# Fitting a minibinder to a DUF1819 family protein

A tryptophan sits in a loop near the start of our target, a DUF1819 family protein from Enterobacterales, among helices that offer a mix of greasy and polar side chains. Facing it is a helical minibinder of 78 residues.

Target sequence: MRYARTIRWRIEGLGDEFMTDLLAASERAYVQMLMMSLLIHSPVVADFMRHTLAEARRTYKPALTADAWSEFYDTRVRAYAELGGFSDSTVKKMGNNAIKALVDSGYLSDSRTKKIQPVYLMPEVKDWLVRLGREDLIEVMECTI

Starting binder: SALERLIDSAFRNLNDVVEDVDLDDDQKEKVEIAFEAYDEYEKAVKSGEHLSKFEKRLVLLLLNDATDYIAFGGDEAQ

Backbone model:
């Protein structure tokens, strides 16, 4: 594959065995391994799941609100001043892409209604999280706090 | 197929992400590689060429990597 050597940011740091398993995975495991790789490299998305999505599930909310990302991000900016340098349009694009990732991996029904859906991690995905020393992400990805 | 729908969705999303954005050189490179991969994929699908699951998954991975790099992890130092 002539393109495989250009994937450096998200997957290469996880090693050749991970890439092989990812490309050969079942459909459910594939989307979960993609989400796992995103969370490892983008802590803000993991924090959104940990604080906003898990709380919504714990309090039996049927869906995320339209403002869920912006309210989450405002809280982070107050805690970490270095995040205050991004424009409103950049923060909105971050949120839209976080929501899309949650839809594609099965946590949300679609980008419009954002109905919250249960996700059960495939055993091979849990095994990879353990192997990578990221057992903390198992709770995040299963929304168990 | 579900995989082909994901690829088309990722392509549209990458176009949305780059709209009206001044990309740095590293971001431009990732976008160019991802769009080149999608163009080859689209040509193969239109011509009836068989693409393996591995080839399709690689196209999806390139599109998502570019999107995530721009949306979450872009850095002028990289």
């Amino acid at each position: 594959m002539r393109y495989a050597r250009t994937i450096r940011w998200r997957i290469e740091g996880l090693g050749d065995e991970f890439m092989t398993d990812l490309l050969a995975a079942s459909e459910r495991a594939y989307v979960q391994m993609l989400m796992m790789s995103l969370l490892i490299h983008s802590p803000v998305v993991a924090d959104f799941m940990r604080h906003t999505l898990a709380e919504a599930r714990r309090t039996y909310k049927p869906a995320l609100t339209a403002d869920a990302w912006s309210e989450f991000y405002d809280t982070r900016v107050r805690a970490y001043a270095e995040l205050g340098g991004f424009s409103d349009s950049t923060v909105k694009k971050m949120g839209n892409n976080a929501i899309k990732a949650l839809v594609d991996s099965g946590y949300l029904s679609d980008s419009r209604t954002k109905k919250i859906q249960p996700v059960y991690l495939m055993p091979e995905v849990k095994d990879w999280l353990v192997r990578l020393g990221r057992e903390d992400l198992i709770e995040v990805m299963e929304c168990t706090i | 197929s579900a995989l082909e729908r994901l690829i088309d969705s990722a392509f549209r999303n990458l176009n949305d992400v780059v709209e009206d954005v001044d990309l740095d050189d590293d971001q431009k490179e990732k976008v160019e590689i991802a769009f080149e991969a999608y163009d080859e994929y689209e040509k193969a699908v239109k011509s009836g060429e068989h693409l393996s699951k591995f080839e399709k998954r690689l196209v999806l991975l390139l599109l998502n990597d570019a999107t995530d790099y721009i949306a979450f992890g872009g850095d002028e130092a990289q």

Nothing here is measured: the structures are computed, and every effect on binding is a judgment about a predicted interface. Each trial mutates the working design, meaning the best binder so far.

## 1. R57G and L58Y

The R57G/L58Y variant shows sharply reduced predicted binding. Both positions lie on the binder's third helix. There, Arg57 hydrogen-bonds to the backbone of target Leu23 and Ala25 and rests against Tyr30, while Leu58 meets target Met1 and Tyr3. The variant has no reliable placement. Glycine removes the arginine's bonding group and can loosen a helix, but the bulkier tyrosine may also contribute.

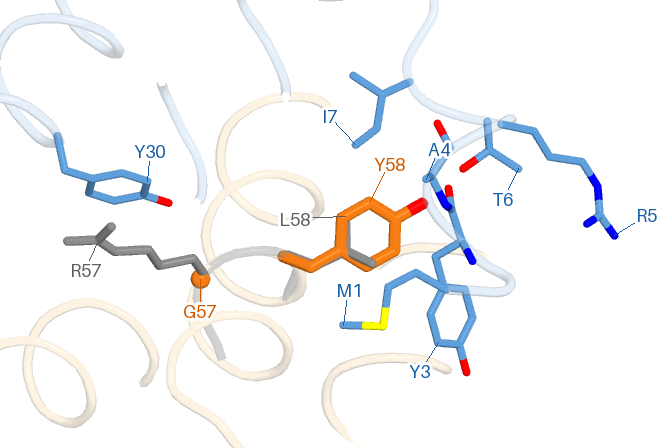
R57G and L58Y overlaid on the earlier pose near target Met1, Tyr3 and Tyr30, with old side chains gray, new ones orange and target residues blue. In every panel, a dashed line is a polar contact in that particular model; only those that persist from model to model count as bonds in the text.

## 2. D68N, D75L and E76N

This variant is predicted to bind far more tightly than the working design. The binder's Asp75 and Glu76, in the tail after helix 3, have no steady partners. In their place, Leu75 settles against target Val44, Leu83, Phe86 and Met94, and Asn76 hydrogen-bonds to target Ser42. The pose shifts, and binder position 68 trades target Trp9 and a salt bridge with Arg10 for Leu38.

Covering a greasy patch with leucine is a plausible source of the gain, though the mutations are not separated. All three carry forward.

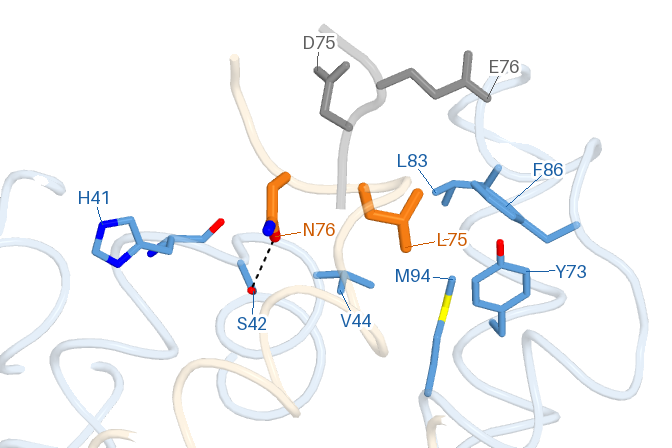
D75L and E76N near target Ser42, Val44, Leu83, Phe86 and Met94, with the old binder overlaid on the new pose.

## 3. E55A, R57E and D65M

For this trio, predicted binding is much lower, and the model cannot dock the variant convincingly. On the binder's third helix, Glu55 touches target Met1 and Asp65 hydrogen-bonds to target Trp9, a bond methionine is poorly equipped to keep. Glutamate also cannot donate Arg57's hydrogen bonds to the target backbone. Any of these changes could matter.

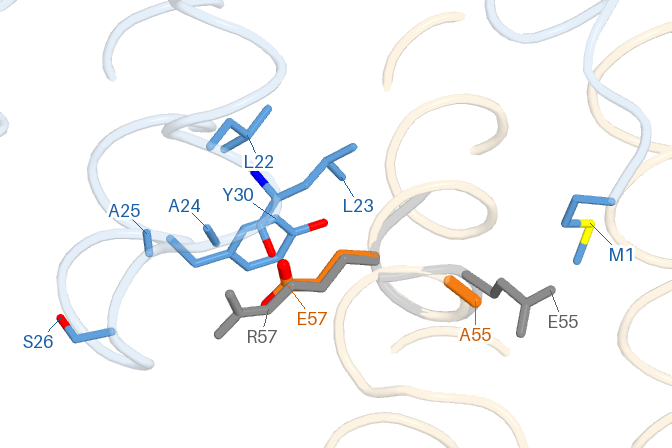
R57E and E55A overlaid on the earlier pose near target Met1, Leu23, Ala25 and Tyr30.

## 4. F54K and N64Q

The predicted effect of F54K and N64Q, both on helix 3, is a reduction in binding. Lys54 keeps the old phenylalanine's contact with target Leu23 and adds Ala24, while Gln64, like the asparagine before it, only grazes the target. A charge may be unwelcome beside those nonpolar residues, but the contacts give no clear explanation.

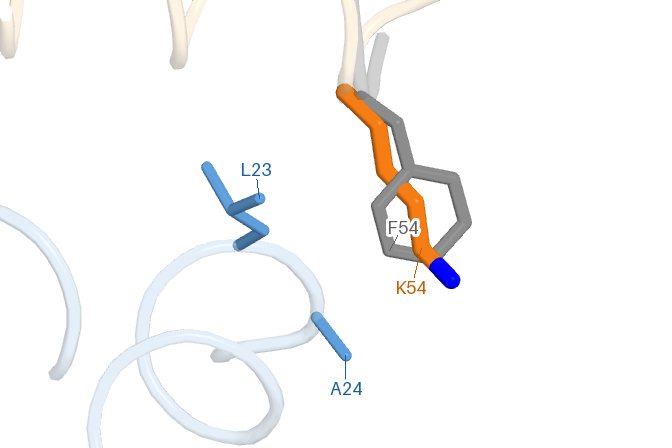
F54K beside target Leu23 and Ala24.

## 5. L61M, F72A and L75I

This variant shows a steep drop in predicted binding and has no dependable pose. All three original residues make hydrophobic contacts. The binder's Leu61 meets target Trp9, Met19 and Leu22, and Leu75 covers the patch around target Phe86. Phe72, late in helix 3, nestles among target Leu38, Val44, Val45, Met94 and Ala98. Alanine would leave much of that space empty, making F72A the likeliest suspect.

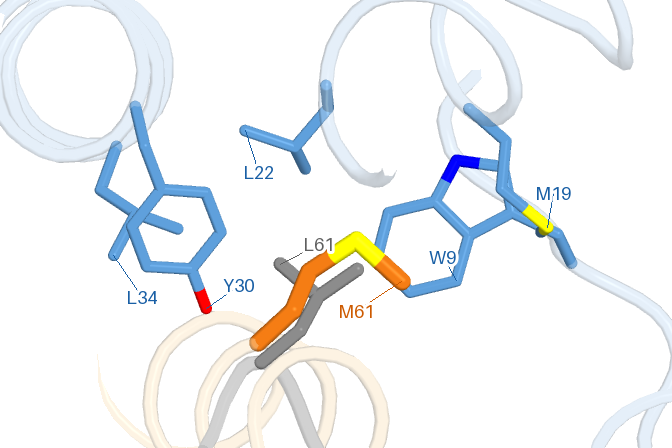
L61M with target Trp9, Met19, Leu22, Tyr30 and Leu34.

## 6. A37M and A71F

With A37M and A71F, the binder is expected to hold the target far less tightly. On helix 2, Met37 reaches target Tyr3, where alanine only skims Met1. On helix 3, Phe71 adds target Lys93 and Met94 to alanine's contact with Asn97. Despite these gains, the binder's Asn76 loses its hydrogen bond to target Ser42. Larger side chains may disturb the fit: extra contact is no guarantee of improvement.

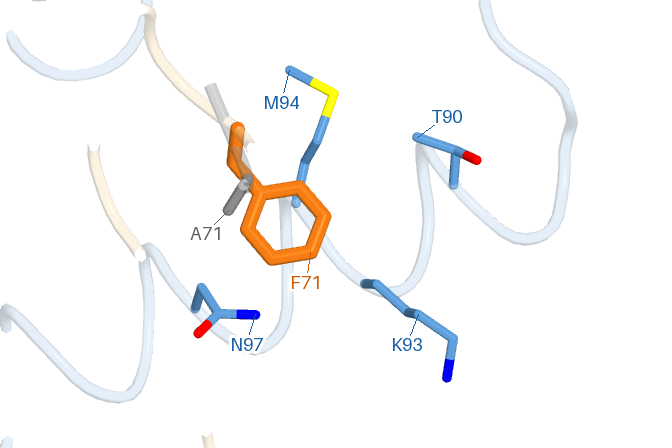
A71F beside target Thr90, Lys93, Met94 and Asn97.

## 7. A10Y, L62Y and F72A

For these mutations, computed binding is far lower, with no trustworthy pose. Tyrosines replace Ala10 on helix 1, which brushes target Lys100, and Leu62 on helix 3, which lies against target Trp9. Crowding is possible at either spot. Still, F72A has now accompanied the same collapse with different partners, strengthening the case for the ring.

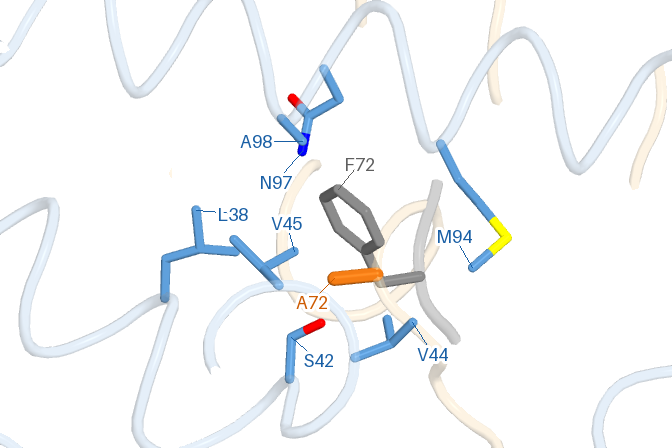
F72A among target Leu38, Val44, Val45, Met94 and Ala98.

## 8. E29R, E40K and L75F

The effect of this trio on predicted binding is neutral, so the working design stays. On helix 2, position 29 has no steady target contact with either charge, and Lys40 grazes target Tyr3 where glutamate met Met1. Phe75 covers the same target residues as leucine, although the binder's Phe72 loses target Val44. The patch seems to accept either large hydrophobic side chain.

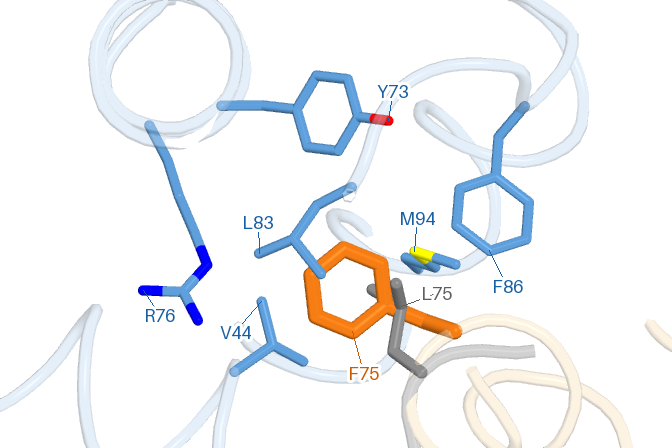
L75F with target Val44, Leu83, Phe86 and Met94.

## 9. S9Y, A37M and N68F

This variant shows greatly reduced predicted binding, and its position on the target is uncertain. The binder's Ser9, on helix 1, hydrogen-bonds to target Lys100, Ala37 sits near target Met1, and Asn68 lies against target Leu38. Every replacement is bulkier, so crowding is a reasonable guess, with no single culprit identifiable.

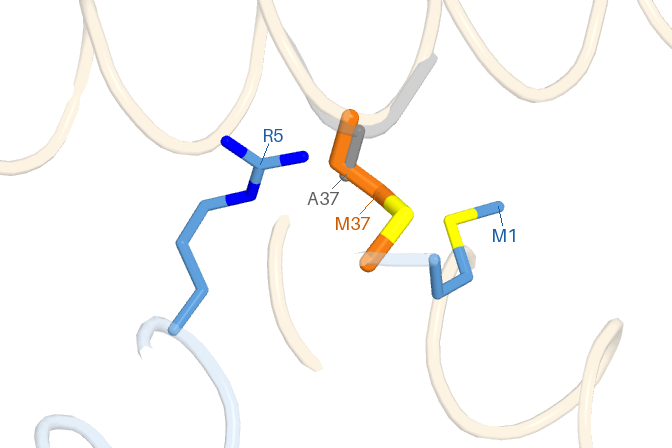
A37M overlaid on the earlier pose near target Met1 and Arg5.

## 10. E55D, R57E and N64Q

These mutations are predicted to leave the binder much weaker than the working design, and no credible pose emerges. E55D shortens a side chain touching target Met1, and N64Q lengthens one at the edge of target Leu34. Both are mild beside R57E, which again puts an acid where arginine bonds to the target backbone. Backbone carbonyl oxygens need a hydrogen-bond donor, so that reversal is the probable cause.

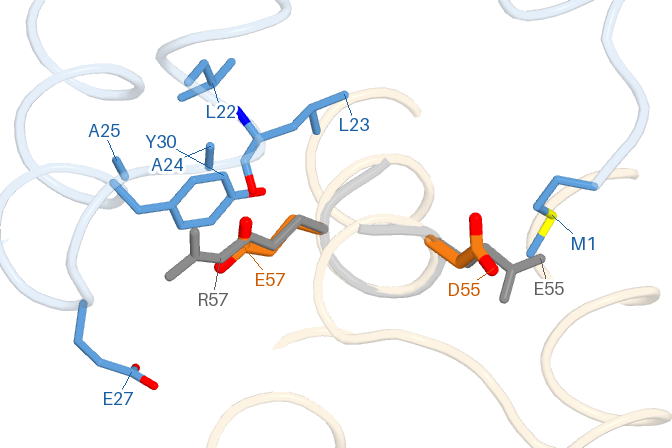
R57E and E55D overlaid on the earlier pose near target Met1, Leu23, Ala25 and Glu27.

## 11. S9L and F54L

For S9L and F54L, modelled binding is much lower. Leu54 still meets target Leu23, as phenylalanine does. Leu9, however, cannot make serine's hydrogen bond to target Lys100 and merely brushes Asp104. Replacing a polar partner with a greasy one between those charged residues may account for the drop, though F54L could share the cost.

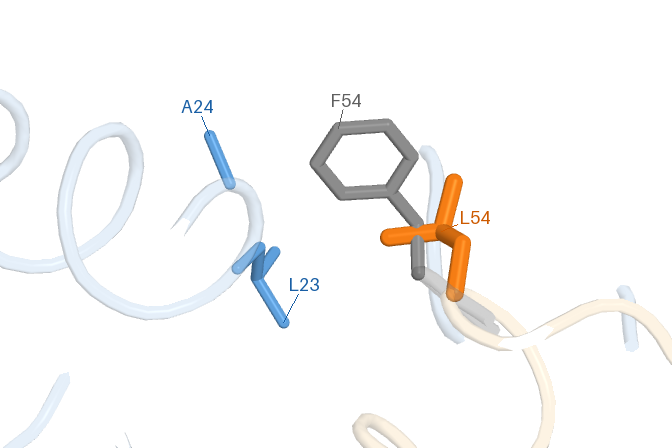
F54L beside target Leu23 and Ala24.

## 12. F54P and L61V

The predicted effect of F54P and L61V is an improvement in binding. Pro54 keeps only a light touch on target Leu23, and Val61 lies against target Leu22 and Tyr30, giving up leucine's contacts with Trp9 and Met19. Elsewhere, the binder's Leu62 moves from target Trp9 to Tyr3, and its Ala77 reaches target His41.

Proline is often comfortable near the start of a helix, as here, and the smaller pair may let helix 3 seat better. Both mutations join the working design.

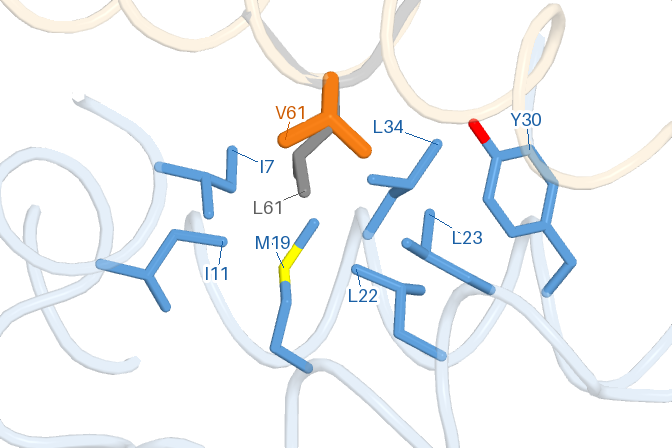
L61V among target Met19, Leu22, Leu23, Tyr30 and Leu34.

## 13. E40S and R57F

The E40S/R57F variant shows a large loss of predicted binding. In the working design, Arg57 now forms a salt bridge with target Glu27 as well as its backbone hydrogen bonds. Phenylalanine can supply neither and keeps only contact with target Tyr30. The pose shifts, and the binder's Lys53 also loses its bridge to Glu27. Ser40, meanwhile, gives up glutamate's contact with target Tyr3.

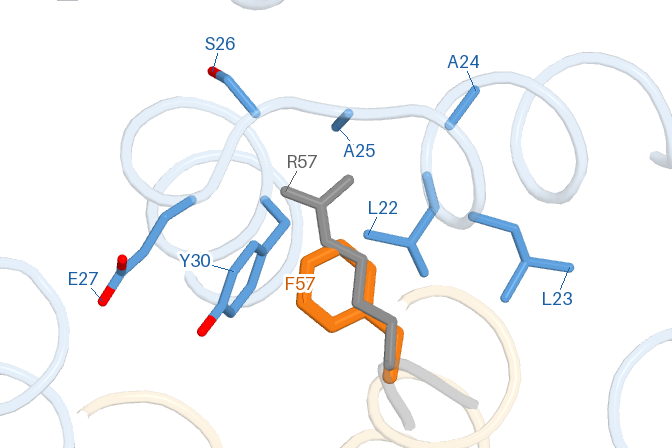
R57F near target Leu23, Ala25, Glu27 and Tyr30.

## 14. E29D and R57F

With E29D and R57F, the binder is again predicted to bind far less tightly. Asp29 loses just a glancing contact with target Arg10. Phe57 lies against target Leu23 and Tyr30, yet the pose shifts and the polar links from binder positions 53 and 57 disappear. Together with the previous trial, this suggests that packing cannot replace arginine's charge and hydrogen bonds.

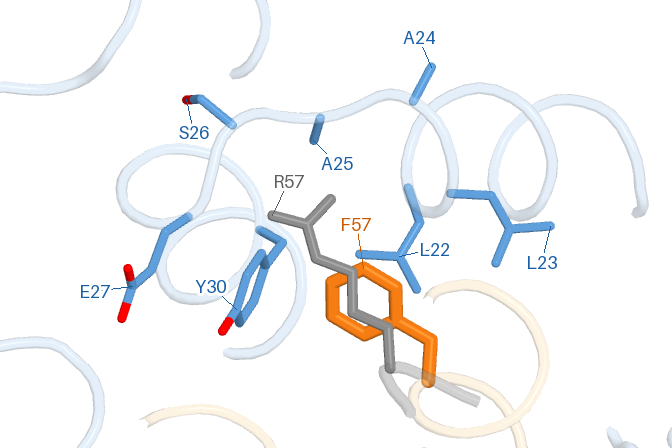
R57F with target Leu22, Leu23, Ala25, Glu27 and Tyr30.

## 15. L60H and Y69G

For L60H and Y69G, both on helix 3, predicted binding is higher. The binder's Leu60 rests on target Tyr30 and Leu34. Histidine gives up Leu34 but both packs against Tyr30 and hydrogen-bonds to it, suiting a residue that offers a ring and a hydroxyl. The binder's Glu36 also gains a salt bridge with target Arg2.

Position 69 has no steady target contact before or after, so histidine is the more obvious contributor, though glycine could act indirectly. Both carry forward.

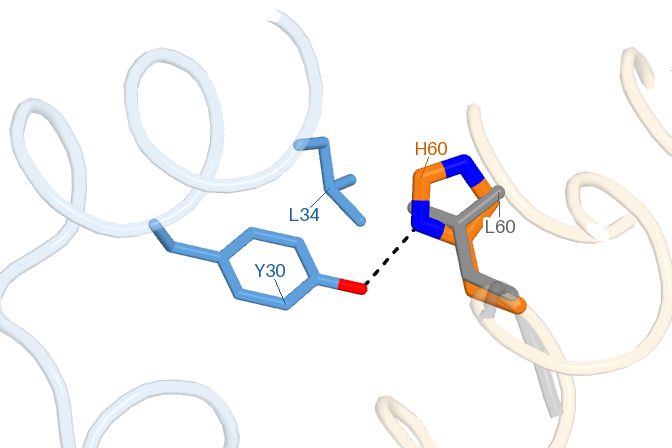
L60H beside target Tyr30 and Leu34.

## 16. I33M and F72K

The effect of I33M and F72K, judged against the working design, is a reduction in predicted binding. On helix 2, Met33 exchanges isoleucine's contact with target Thr6 for Tyr3 and Trp9. Lys72 only skims target His41, Ser42 and Met94, and the binder's Asn76 loses its hold on His41 and Ser42. A charged, flexible chain is probably a poor substitute for the ring in this largely hydrophobic pocket.

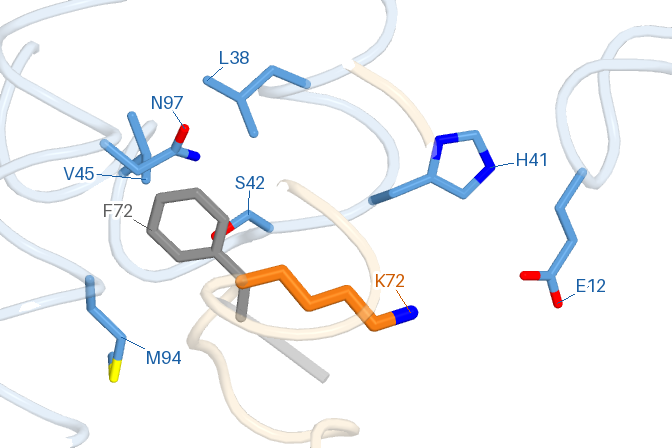
F72K near target Leu38, His41, Ser42, Val45 and Met94.

## 17. E19Q and N68Q

The E19Q/N68Q variant shows essentially unchanged predicted binding. The binder's loop residue 19 hydrogen-bonds to target Lys93 through its backbone, which glutamine preserves, and Gln68 meets target Leu38 just as asparagine does. These conservative swaps appear tolerated, but neither is kept.

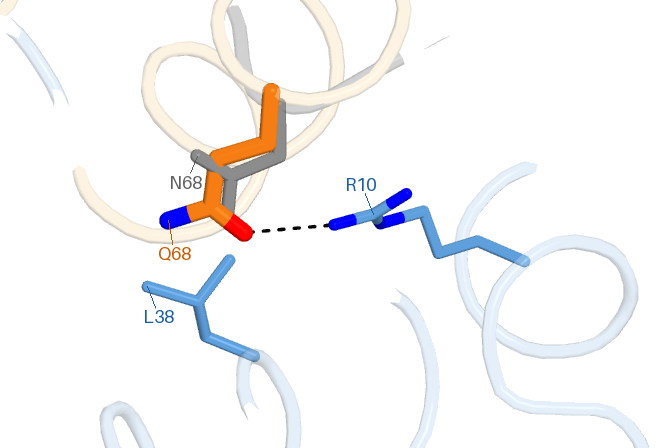
N68Q with target Arg10 and Leu38.

## The best design

The best design comes from trial 15 and carries F54P, L60H, L61V, D68N, Y69G, D75L and E76N. Its interface is modelled with confidence, and its predicted binding is far better than the starting binder's.

Final binder: SALERLIDSAFRNLNDVVEDVDLDDDQKEKVEIAFEAYDEYEKAVKSGEHLSKPEKRLVHVLLNDATNGIAFGGLNAQ

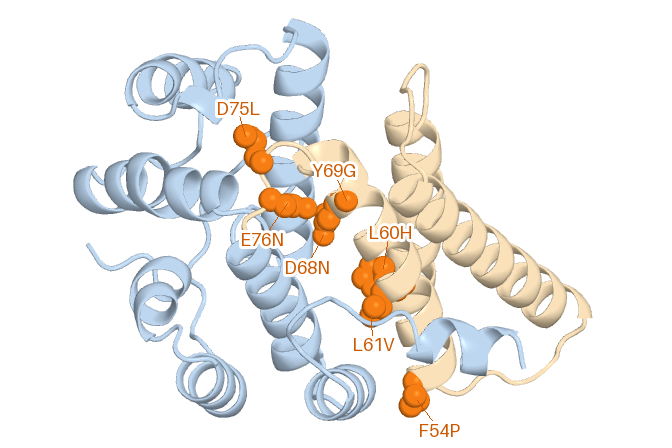
The final complex, with the target pale blue, the binder pale orange and side chains that differ from the start as orange spheres.

## What this target wants

The predictions favor a binder anchored at both ends of helix 3. At one end, Arg57 bonds to the backbone of target Leu23 and Ala25 and, with Lys53, pairs with target Glu27. Nearby, the favored designs have a compact Pro54 and Val61, with His60 hydrogen-bonding to target Tyr30.

At the other end, the predictions favor hydrophobic bulk: Phe72 among target Leu38, Val45 and Met94, and leucine or phenylalanine at binder position 75 against target Leu83 and Phe86. Neutral polar residues complete the fit, with Asn76 bonding to target Ser42, an amide at position 68 beside target Leu38, and Ser9 bonding to target Lys100.

The predictions disfavor replacing the binder's Arg57, shrinking or charging its Phe72, and adding bulk at its positions 9, 37 and 71. Because every trial combines mutations, the firmest of these lessons are the ones that recur, at positions 57 and 72.